Minibinder substitutions against a Lactococcus universal stress protein

The target is a universal stress protein from Lactococcus, with this sequence: MHKQYKNILVAVDGSEQSYNAVYEAIETAKRNEAKLTVLTVKEVNRYYDEFDMSVVDTSKINAVAESILCQVDKLNTDGVEIQEKDMFGDPKKAILKYAKENEIDIIFIGVTGKGMIDKFFIGSTTQYVVNHATCNVMVVR

The starting design is a 65-residue minibinder: SPPPMKVKLEPDMSPEQVLEKFLSKLRGYAPELAREVERLIKEKDMDPYEAIGNLIQMVNEYRNQ

Predicted complex (target, then binder):
Amino acid sequence: MHKQYKNILVAVDGSEQSYNAVYEAIETAKRNEAKLTVLTVKEVNRYYDEFDMSVVDTSKINAVAESILCQVDKLNTDGVEIQEKDMFGDPKKAILKYAKENEIDIIFIGVTGKGMIDKFFIGSTTQYVVNHATCNVMVVR
Amino acid sequence: SPPPMKVKLEPDMSPEQVLEKFLSKLRGYAPELAREVERLIKEKDMDPYEAIGNLIQMVNEYRNQ
Repeated sequence: MHKQYKNILVAVDGSEQSYNAVYEAIETAKRNEAKLTVLTVKEVNRYYDEFDMSVVDTSKINAVAESILCQVDKLNTDGVEIQEKDMFGDPKKAILKYAKENEIDIIFIGVTGKGMIDKFFIGSTTQYVVNHATCNVMVVR
Repeated sequence: SPPPMKVKLEPDMSPEQVLEKFLSKLRGYAPELAREVERLIKEKDMDPYEAIGNLIQMVNEYRNQ
């Protein structure tokens, strides 16, 4: 039994597992001739620790997001049509909000995320998305 | 360009507390911009992290005008 996906979302945060998820999403989009959206979430809270005097300079946060999406472009060797999105927010909330608002029929997500020592098989963002998504979720190692 | 908007954060503040600290400062710093930011937060039902990120970006754009 093979479900055909038409509207695919993949979340990417710069971790190896998230790039693995991007690769799998690209291949799935190819096989299904599906629309593919690549979403990276800009987490302002990761930069608070350097604040004591000035407004956070979003150029650093934006540069990280740009670097992540540049790497996605390098993985897209076959030139599959990709809609790239970045947004500020809490990753678990942003992924689910985007998926619901855009009628995503499958979410690809890495088993863990960036910035955490992997003490578990499944990261907290991934667990939350799996538990709350109303569409299929593919967790990628 | 206008001077930097400075916000002092304390450890273990919740995202909601951080947002309110930024909004409180912004209201004194640039009242018309603050009204625009608060309107957008409500209109788009932003979570606190989304609101903080957009607020900072709009302040940076205001300063670069």

The site combines the target's largely looped stretch from V44 to N62 with a patch formed by F88, G89, D90, K93 and K97. The binder meets it mainly through its third helix. All structures and binding outcomes here are computed predictions, not measurements. Each candidate is compared with its parent, the best design up to that point.

Q: What does E50M, in helix 3, do?

A: It gives a poorer predicted binder. The parent's E50 lies against target F88 and forms a salt bridge with target K97. Methionine cannot supply that charge pairing, a likely cost, although the candidate cannot be placed reliably enough to read its contacts.

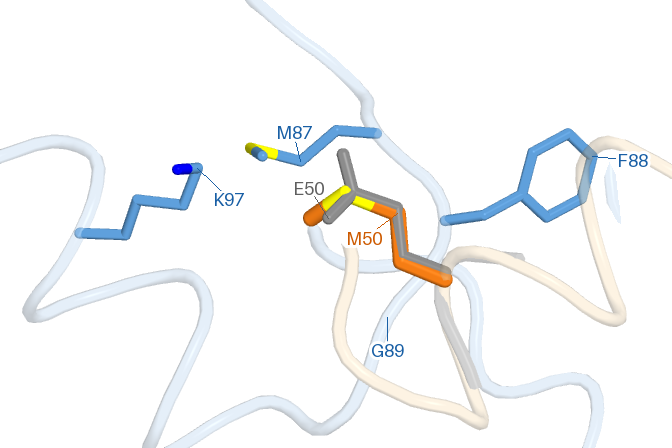
E50M is shown with the old side chain in gray, the new one in orange, and target residues including F88 and K97 in blue. These views use one predicted model apiece and draw its polar contacts as dashes; some don't hold up in repeat predictions, and the text doesn't count them.

Q: How does M5I/D47K/Q57H fare?

A: This is a far poorer predicted binder, with no dependable placement. In the parent, loop residue M5 touches target V55, loop residue D47 grazes target G89, D90 and K93, and Q57 in helix 3 hydrogen-bonds to target N62 while resting on F88. Any of the substitutions could be responsible.

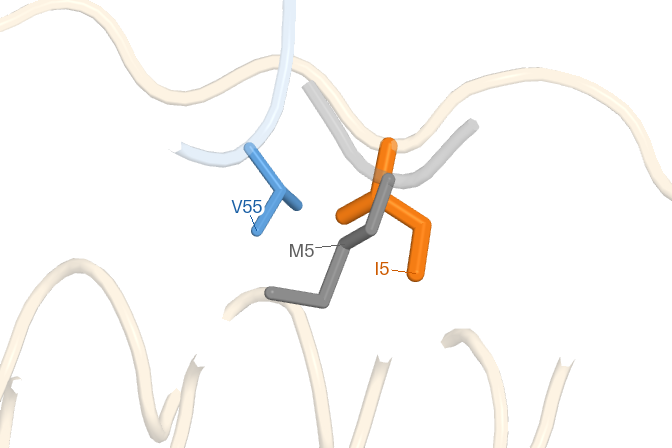
M5I is laid onto the parent's pose beside target V55.

Q: What happens with G53W, in helix 3?

A: Predicted binding is far poorer. Binder G53 only brushes target V44, T58 and F88, and the tryptophan version finds no convincing position. The helix probably approaches too closely here to admit a large ring.

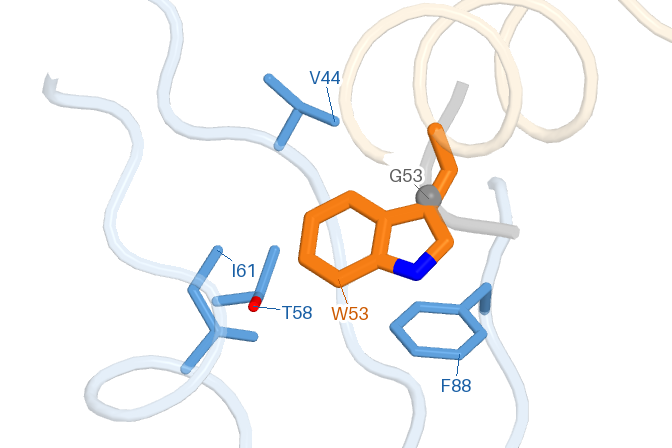
G53W is shown with target V44, T58, I61 and F88.

Q: What comes of E50D?

A: The candidate is a far poorer predicted binder, and its placement is uncertain. Aspartate keeps the charge but is a carbon shorter, so it may fall short of target F88 and K97, which glutamate reaches.

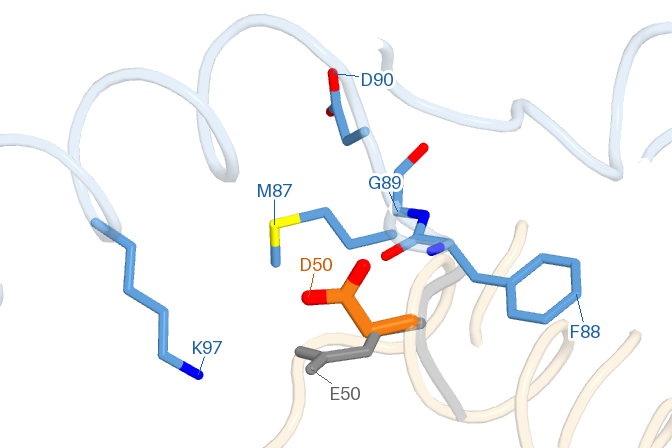
E50D is laid onto the parent's pose near target F88, D90 and K97.

Q: And D47E, in the loop before helix 3?

A: This is a far better predicted binder and becomes the parent. Where aspartate only skims the target, glutamate hydrogen-bonds to the backbone of target D90 and rests against target K93. With the charge unchanged, the extra reach is the likely benefit.

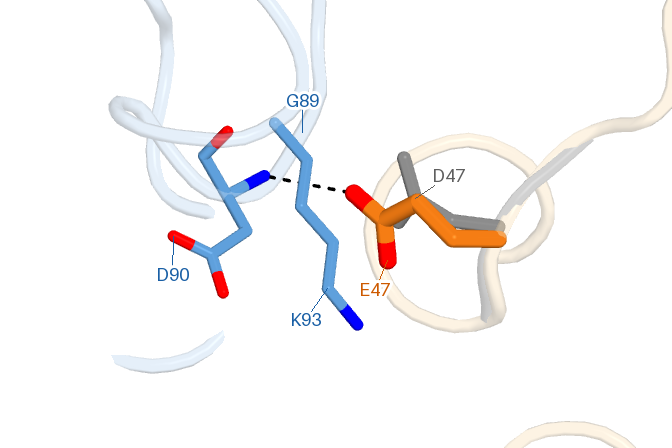
D47E is shown with target G89, D90 and K93.

Q: How does L9Y, in the N-terminal loop, compare?

A: It is a poorer predicted binder. Leucine sits against the rings of target Y48 and F51, whereas tyrosine meets the target's acidic D49 and E50. Binder F22 gains target M53, but binder V18 loses target Y48, suggesting that a useful hydrophobic cluster is disturbed.

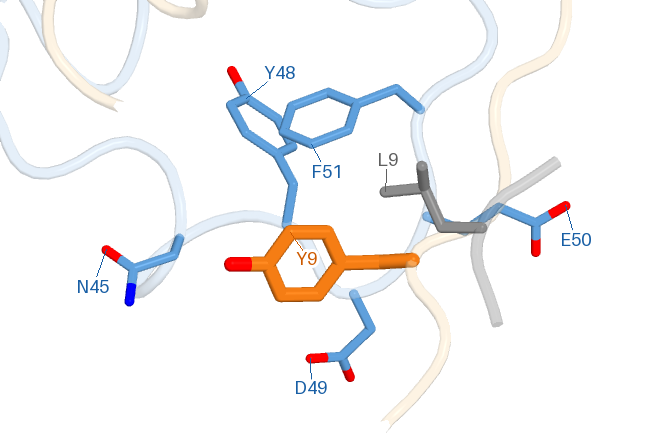
L9Y is shown with the parent laid onto the new pose, near target Y48, D49, E50 and F51.

Q: What is the effect of E50K?

A: The result is a far poorer predicted binder with no trustworthy pose. Lysine puts a positive charge where the parent's glutamate pairs with target K97, plausibly turning attraction into repulsion.

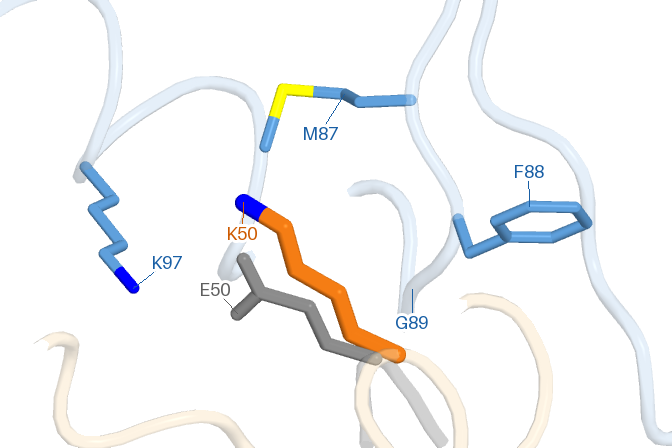
E50K is laid onto the parent's pose near target F88 and K97.

Q: What does I56T, in helix 3, do?

A: It makes a poorer predicted binder. Isoleucine contacts target F51, V56, D57 and T58. Threonine keeps only V56 and T58 of these, adding a hydrogen bond to target Y48. That tyrosine also gains binder F22 and I52 while losing V18. The new contacts apparently do not repay the loss of hydrophobic bulk.

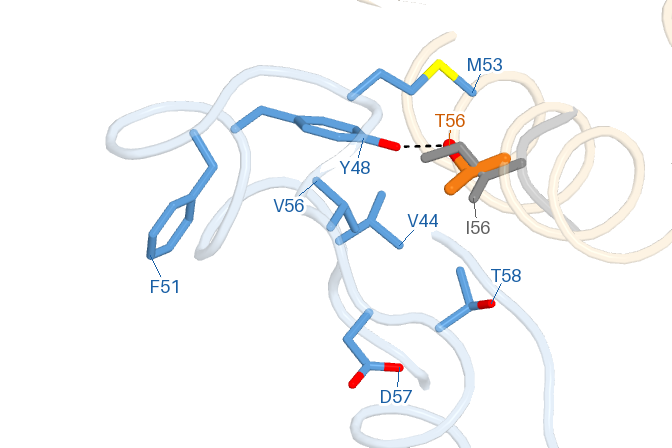
I56T is shown with target Y48, F51, V56, D57 and T58.

Q: How does E47D/I52T/G53N fare?

A: It is a far poorer predicted binder and cannot be positioned with confidence. It undoes the favorable reach to target D90 and K93, puts a smaller polar residue where binder I52 meets target V44, and adds bulk at binder G53. The reversal probably contributes, but the shares cannot be separated.

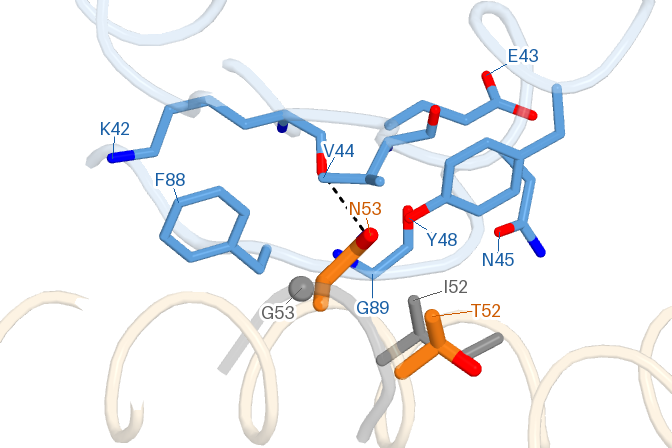
G53N and I52T are shown with target V44, N45, Y48 and F88.

Q: What about F22M, in helix 1?

A: Predicted binding is poorer. Phenylalanine touches target V56, while methionine meets target F51 and M53 in a shifted pose. Binder M5 gains backbone hydrogen bonds with target D52 and M53, but binder L9 and V18 leave target Y48, and binder Y49 leaves target N45. The rigid ring may help hold the parent's arrangement.

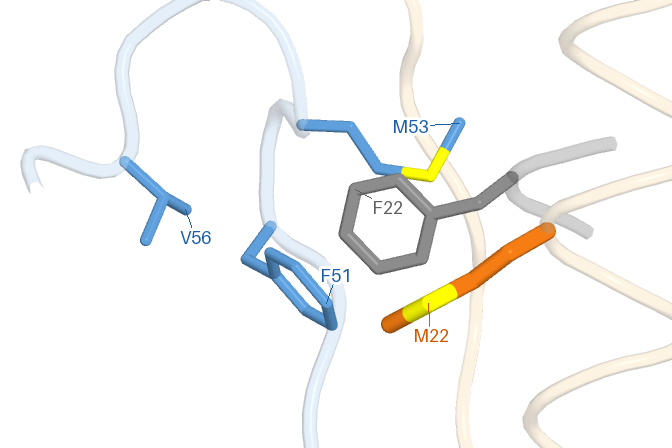
F22M is shown with target F51, M53 and V56.

Q: What happens with I56M?

A: The candidate is a better predicted binder and is carried forward. Methionine keeps target F51, V56 and T58, gives up D57 and reaches V44. Target V56 also gains contact with binder M5 and V59, including a backbone hydrogen bond with M5. A flexible nonpolar chain seems to fit here better than branched isoleucine or threonine.

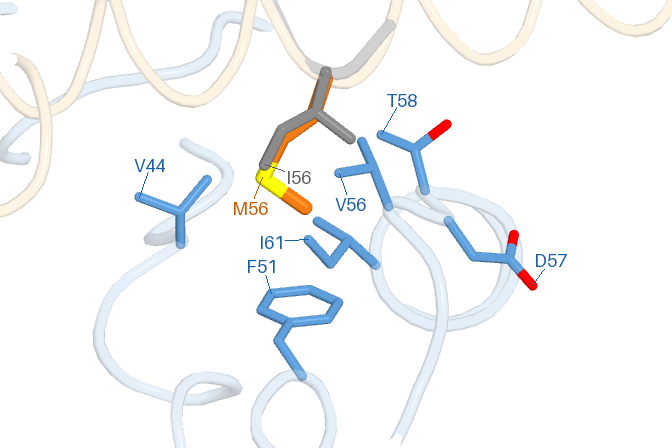
I56M is shown with target V44, F51, V56, D57 and T58.

Q: How does L9H/Q57H/V59E compare?

A: It is a far poorer predicted binder. Binder position 9 loses target Y48 and a backbone hydrogen bond to target D52, and now just grazes D49. Binder H57 keeps target F88 but lacks glutamine's hydrogen bonds to T58 and N62. In helix 3, position 59 trades packing against target V56 for a faint touch of M53. The binder shifts, separating its M5 from target V56 and its Y49 from target D90. No single substitution can be blamed.

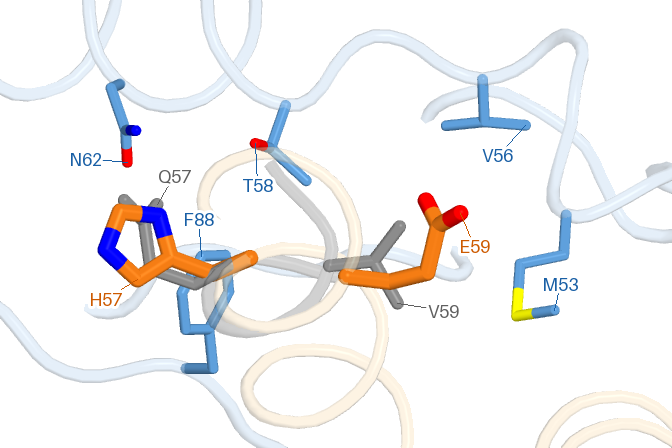
Q57H and V59E are shown with target M53, V56, T58, N62 and F88.

Q: What does G53W do in the present parent?

A: Again it yields a far poorer predicted binder with no reliable placement. The glycine still lies just within reach of target V44, T58 and F88, so crowding remains the likely explanation.

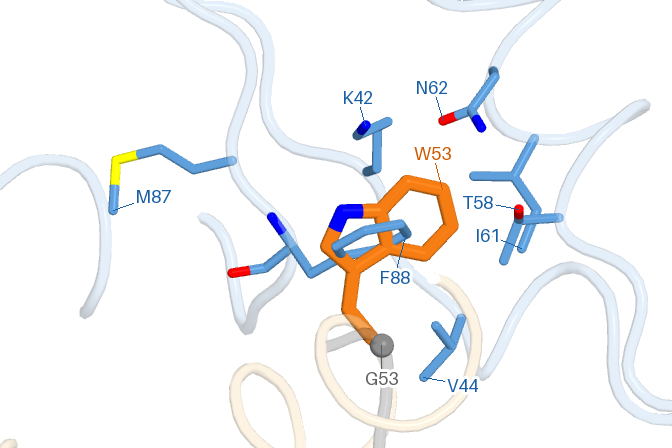
G53W is laid onto the parent's pose near target V44, T58 and F88.

Q: And K6R, in the N-terminal loop?

A: Predicted binding is about the same, so the parent stays. Lysine brushes target S54 and V55, whereas arginine lies against both and hydrogen-bonds to S54. The contacts do not explain why this brings no gain.

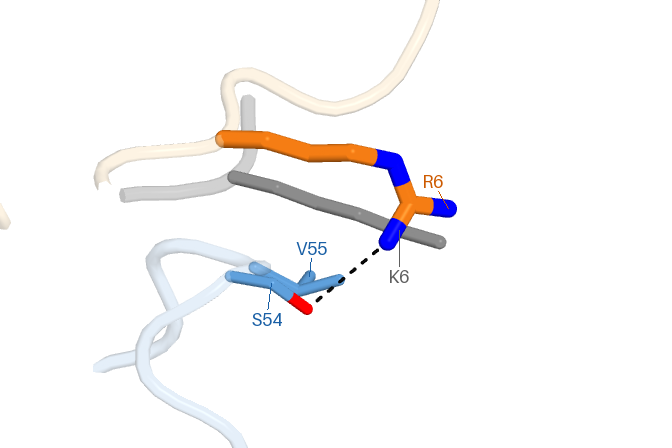
K6R is shown with target S54 and V55.

Q: What comes of Y49G/E50F/I52Q, all in helix 3?

A: A far poorer predicted binder results, its position unresolved. The parent's Y49 spreads over target V44, N45, Y48, G89 and D90, its E50 pairs with target K97, and its I52 touches target V44. A broad ring, a charge and a hydrophobic side chain disappear together, and each loss may matter.

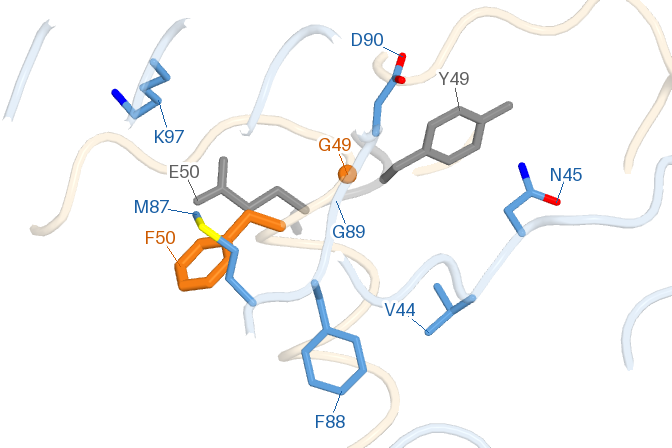
Y49G and E50F are shown with target V44, N45, F88, D90 and K97.

Q: How does L9Y/Y49K/N54I fare?

A: This is a far poorer predicted binder, without a credible pose. L9Y is unfavorable alone in an earlier parent, Y49K exchanges a well-packed ring for a charged chain, and N54I alters a helix 3 residue that scarcely meets target F88. Their separate effects here are unknown.

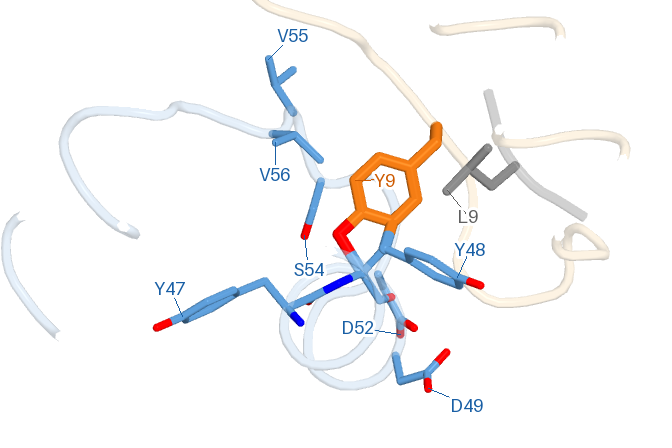
L9Y is shown with target Y48, D49, D52 and their neighbors.

Q: What is the effect of N60D/E61D/N64R, toward the end of helix 3?

A: It gives a better predicted binder, which becomes the parent. Binder N60 only skims target D57 and T58 in the previous parent, while D60 hydrogen-bonds to both the side chain and backbone of T58. It also lies against target D57, despite their like charges. Binder K6 settles against target V55. Binder positions 61 and 64 make no steady target contact before or after, so N60D is the plausible contributor, though it is not tested alone.

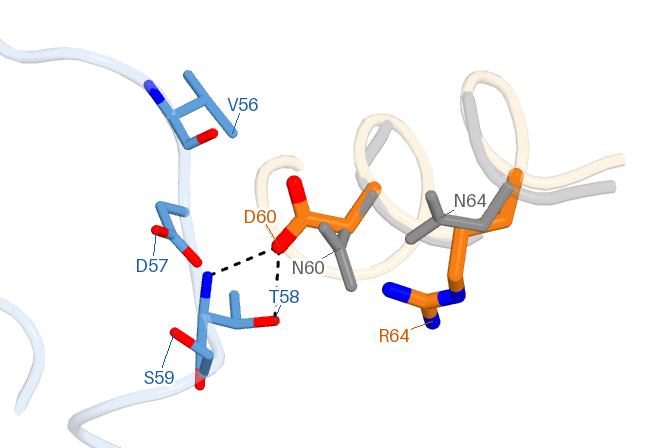
N60D and N64R are shown with target V56, D57, T58 and S59.

Q: What does D60A do?

A: The candidate is a poorer predicted binder. Alanine loses the hydrogen bonds and only grazes target V56 and T58. The pose shifts, with binder M5 moving from target V56 to M53, and binder K6 from target V55 to E50. This supports an anchoring role for aspartate, though it does not compare aspartate with asparagine.

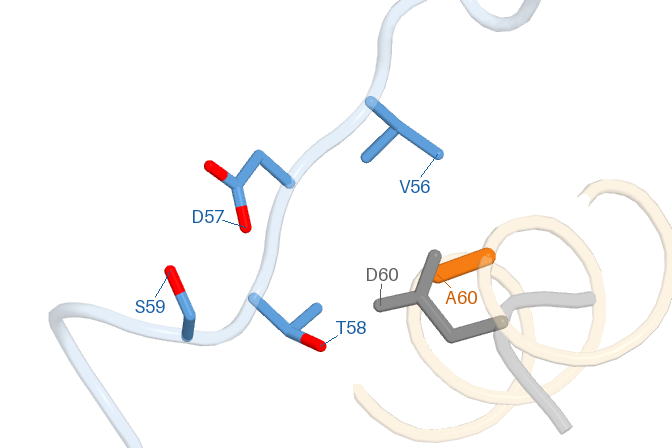
D60A is shown with target V56, D57, T58 and S59.

Q: How does K8R, in the N-terminal loop, compare?

A: It is a comparable predicted binder, and the parent is kept. Both side chains are long and positive and lie against target M53, which probably explains the similarity.

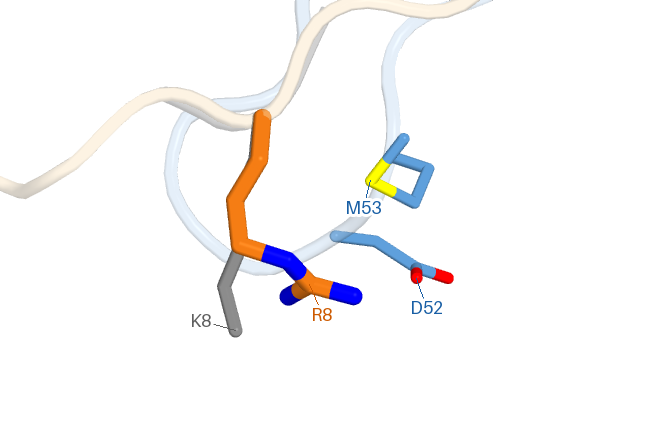
K8R is shown with target D52 and M53.

The best design overall carries D47E/I56M/N60D/E61D/N64R. It is a far better predicted binder than the start, with a confidently modelled interface. Its sequence is: SPPPMKVKLEPDMSPEQVLEKFLSKLRGYAPELAREVERLIKEKDMEPYEAIGNLMQMVDDYRRQ

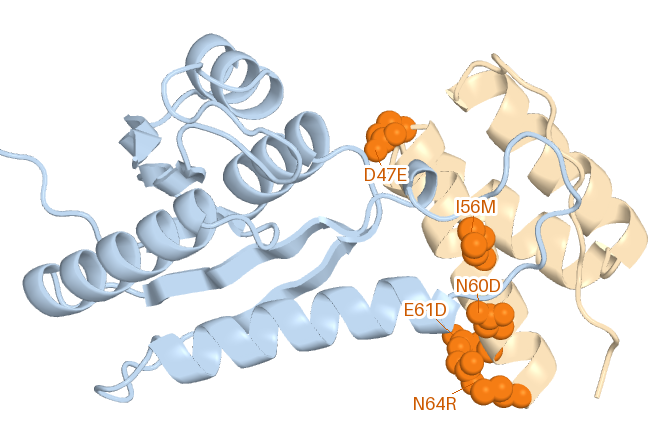
The whole final complex is shown with the target in pale blue, the binder in pale orange and side chains that differ from the start as orange spheres.

For this target, the predictions favor an interface carried by helix 3 and the loop before it. Binder positions 47 and 50 do best with glutamate, one reaching target K93 and the backbone of D90, the other target F88 and K97. Near target V44, they favor glycine over tryptophan at binder position 53 and flexible, nonpolar methionine at 56. Aspartate at binder position 60 accepts hydrogen bonds from target T58. Aromatic Y49, nonpolar I52 and V59, and hydrogen-bonding Q57 also look worth keeping in the binder, although they are changed only in combinations.

Along the target's long loop, the favored model pairs the backbones of binder M5 and V7 with target V56 and S54, sets binder L9 and V18 against target Y48, and puts binder F22 on target V56. Lysine and arginine serve about equally at binder positions 6 and 8. The predictions argue against shortening either glutamate, removing or reversing the charge at 50, adding bulk at 53, and using tyrosine at 9, methionine at 22, threonine at 56 or alanine at 60.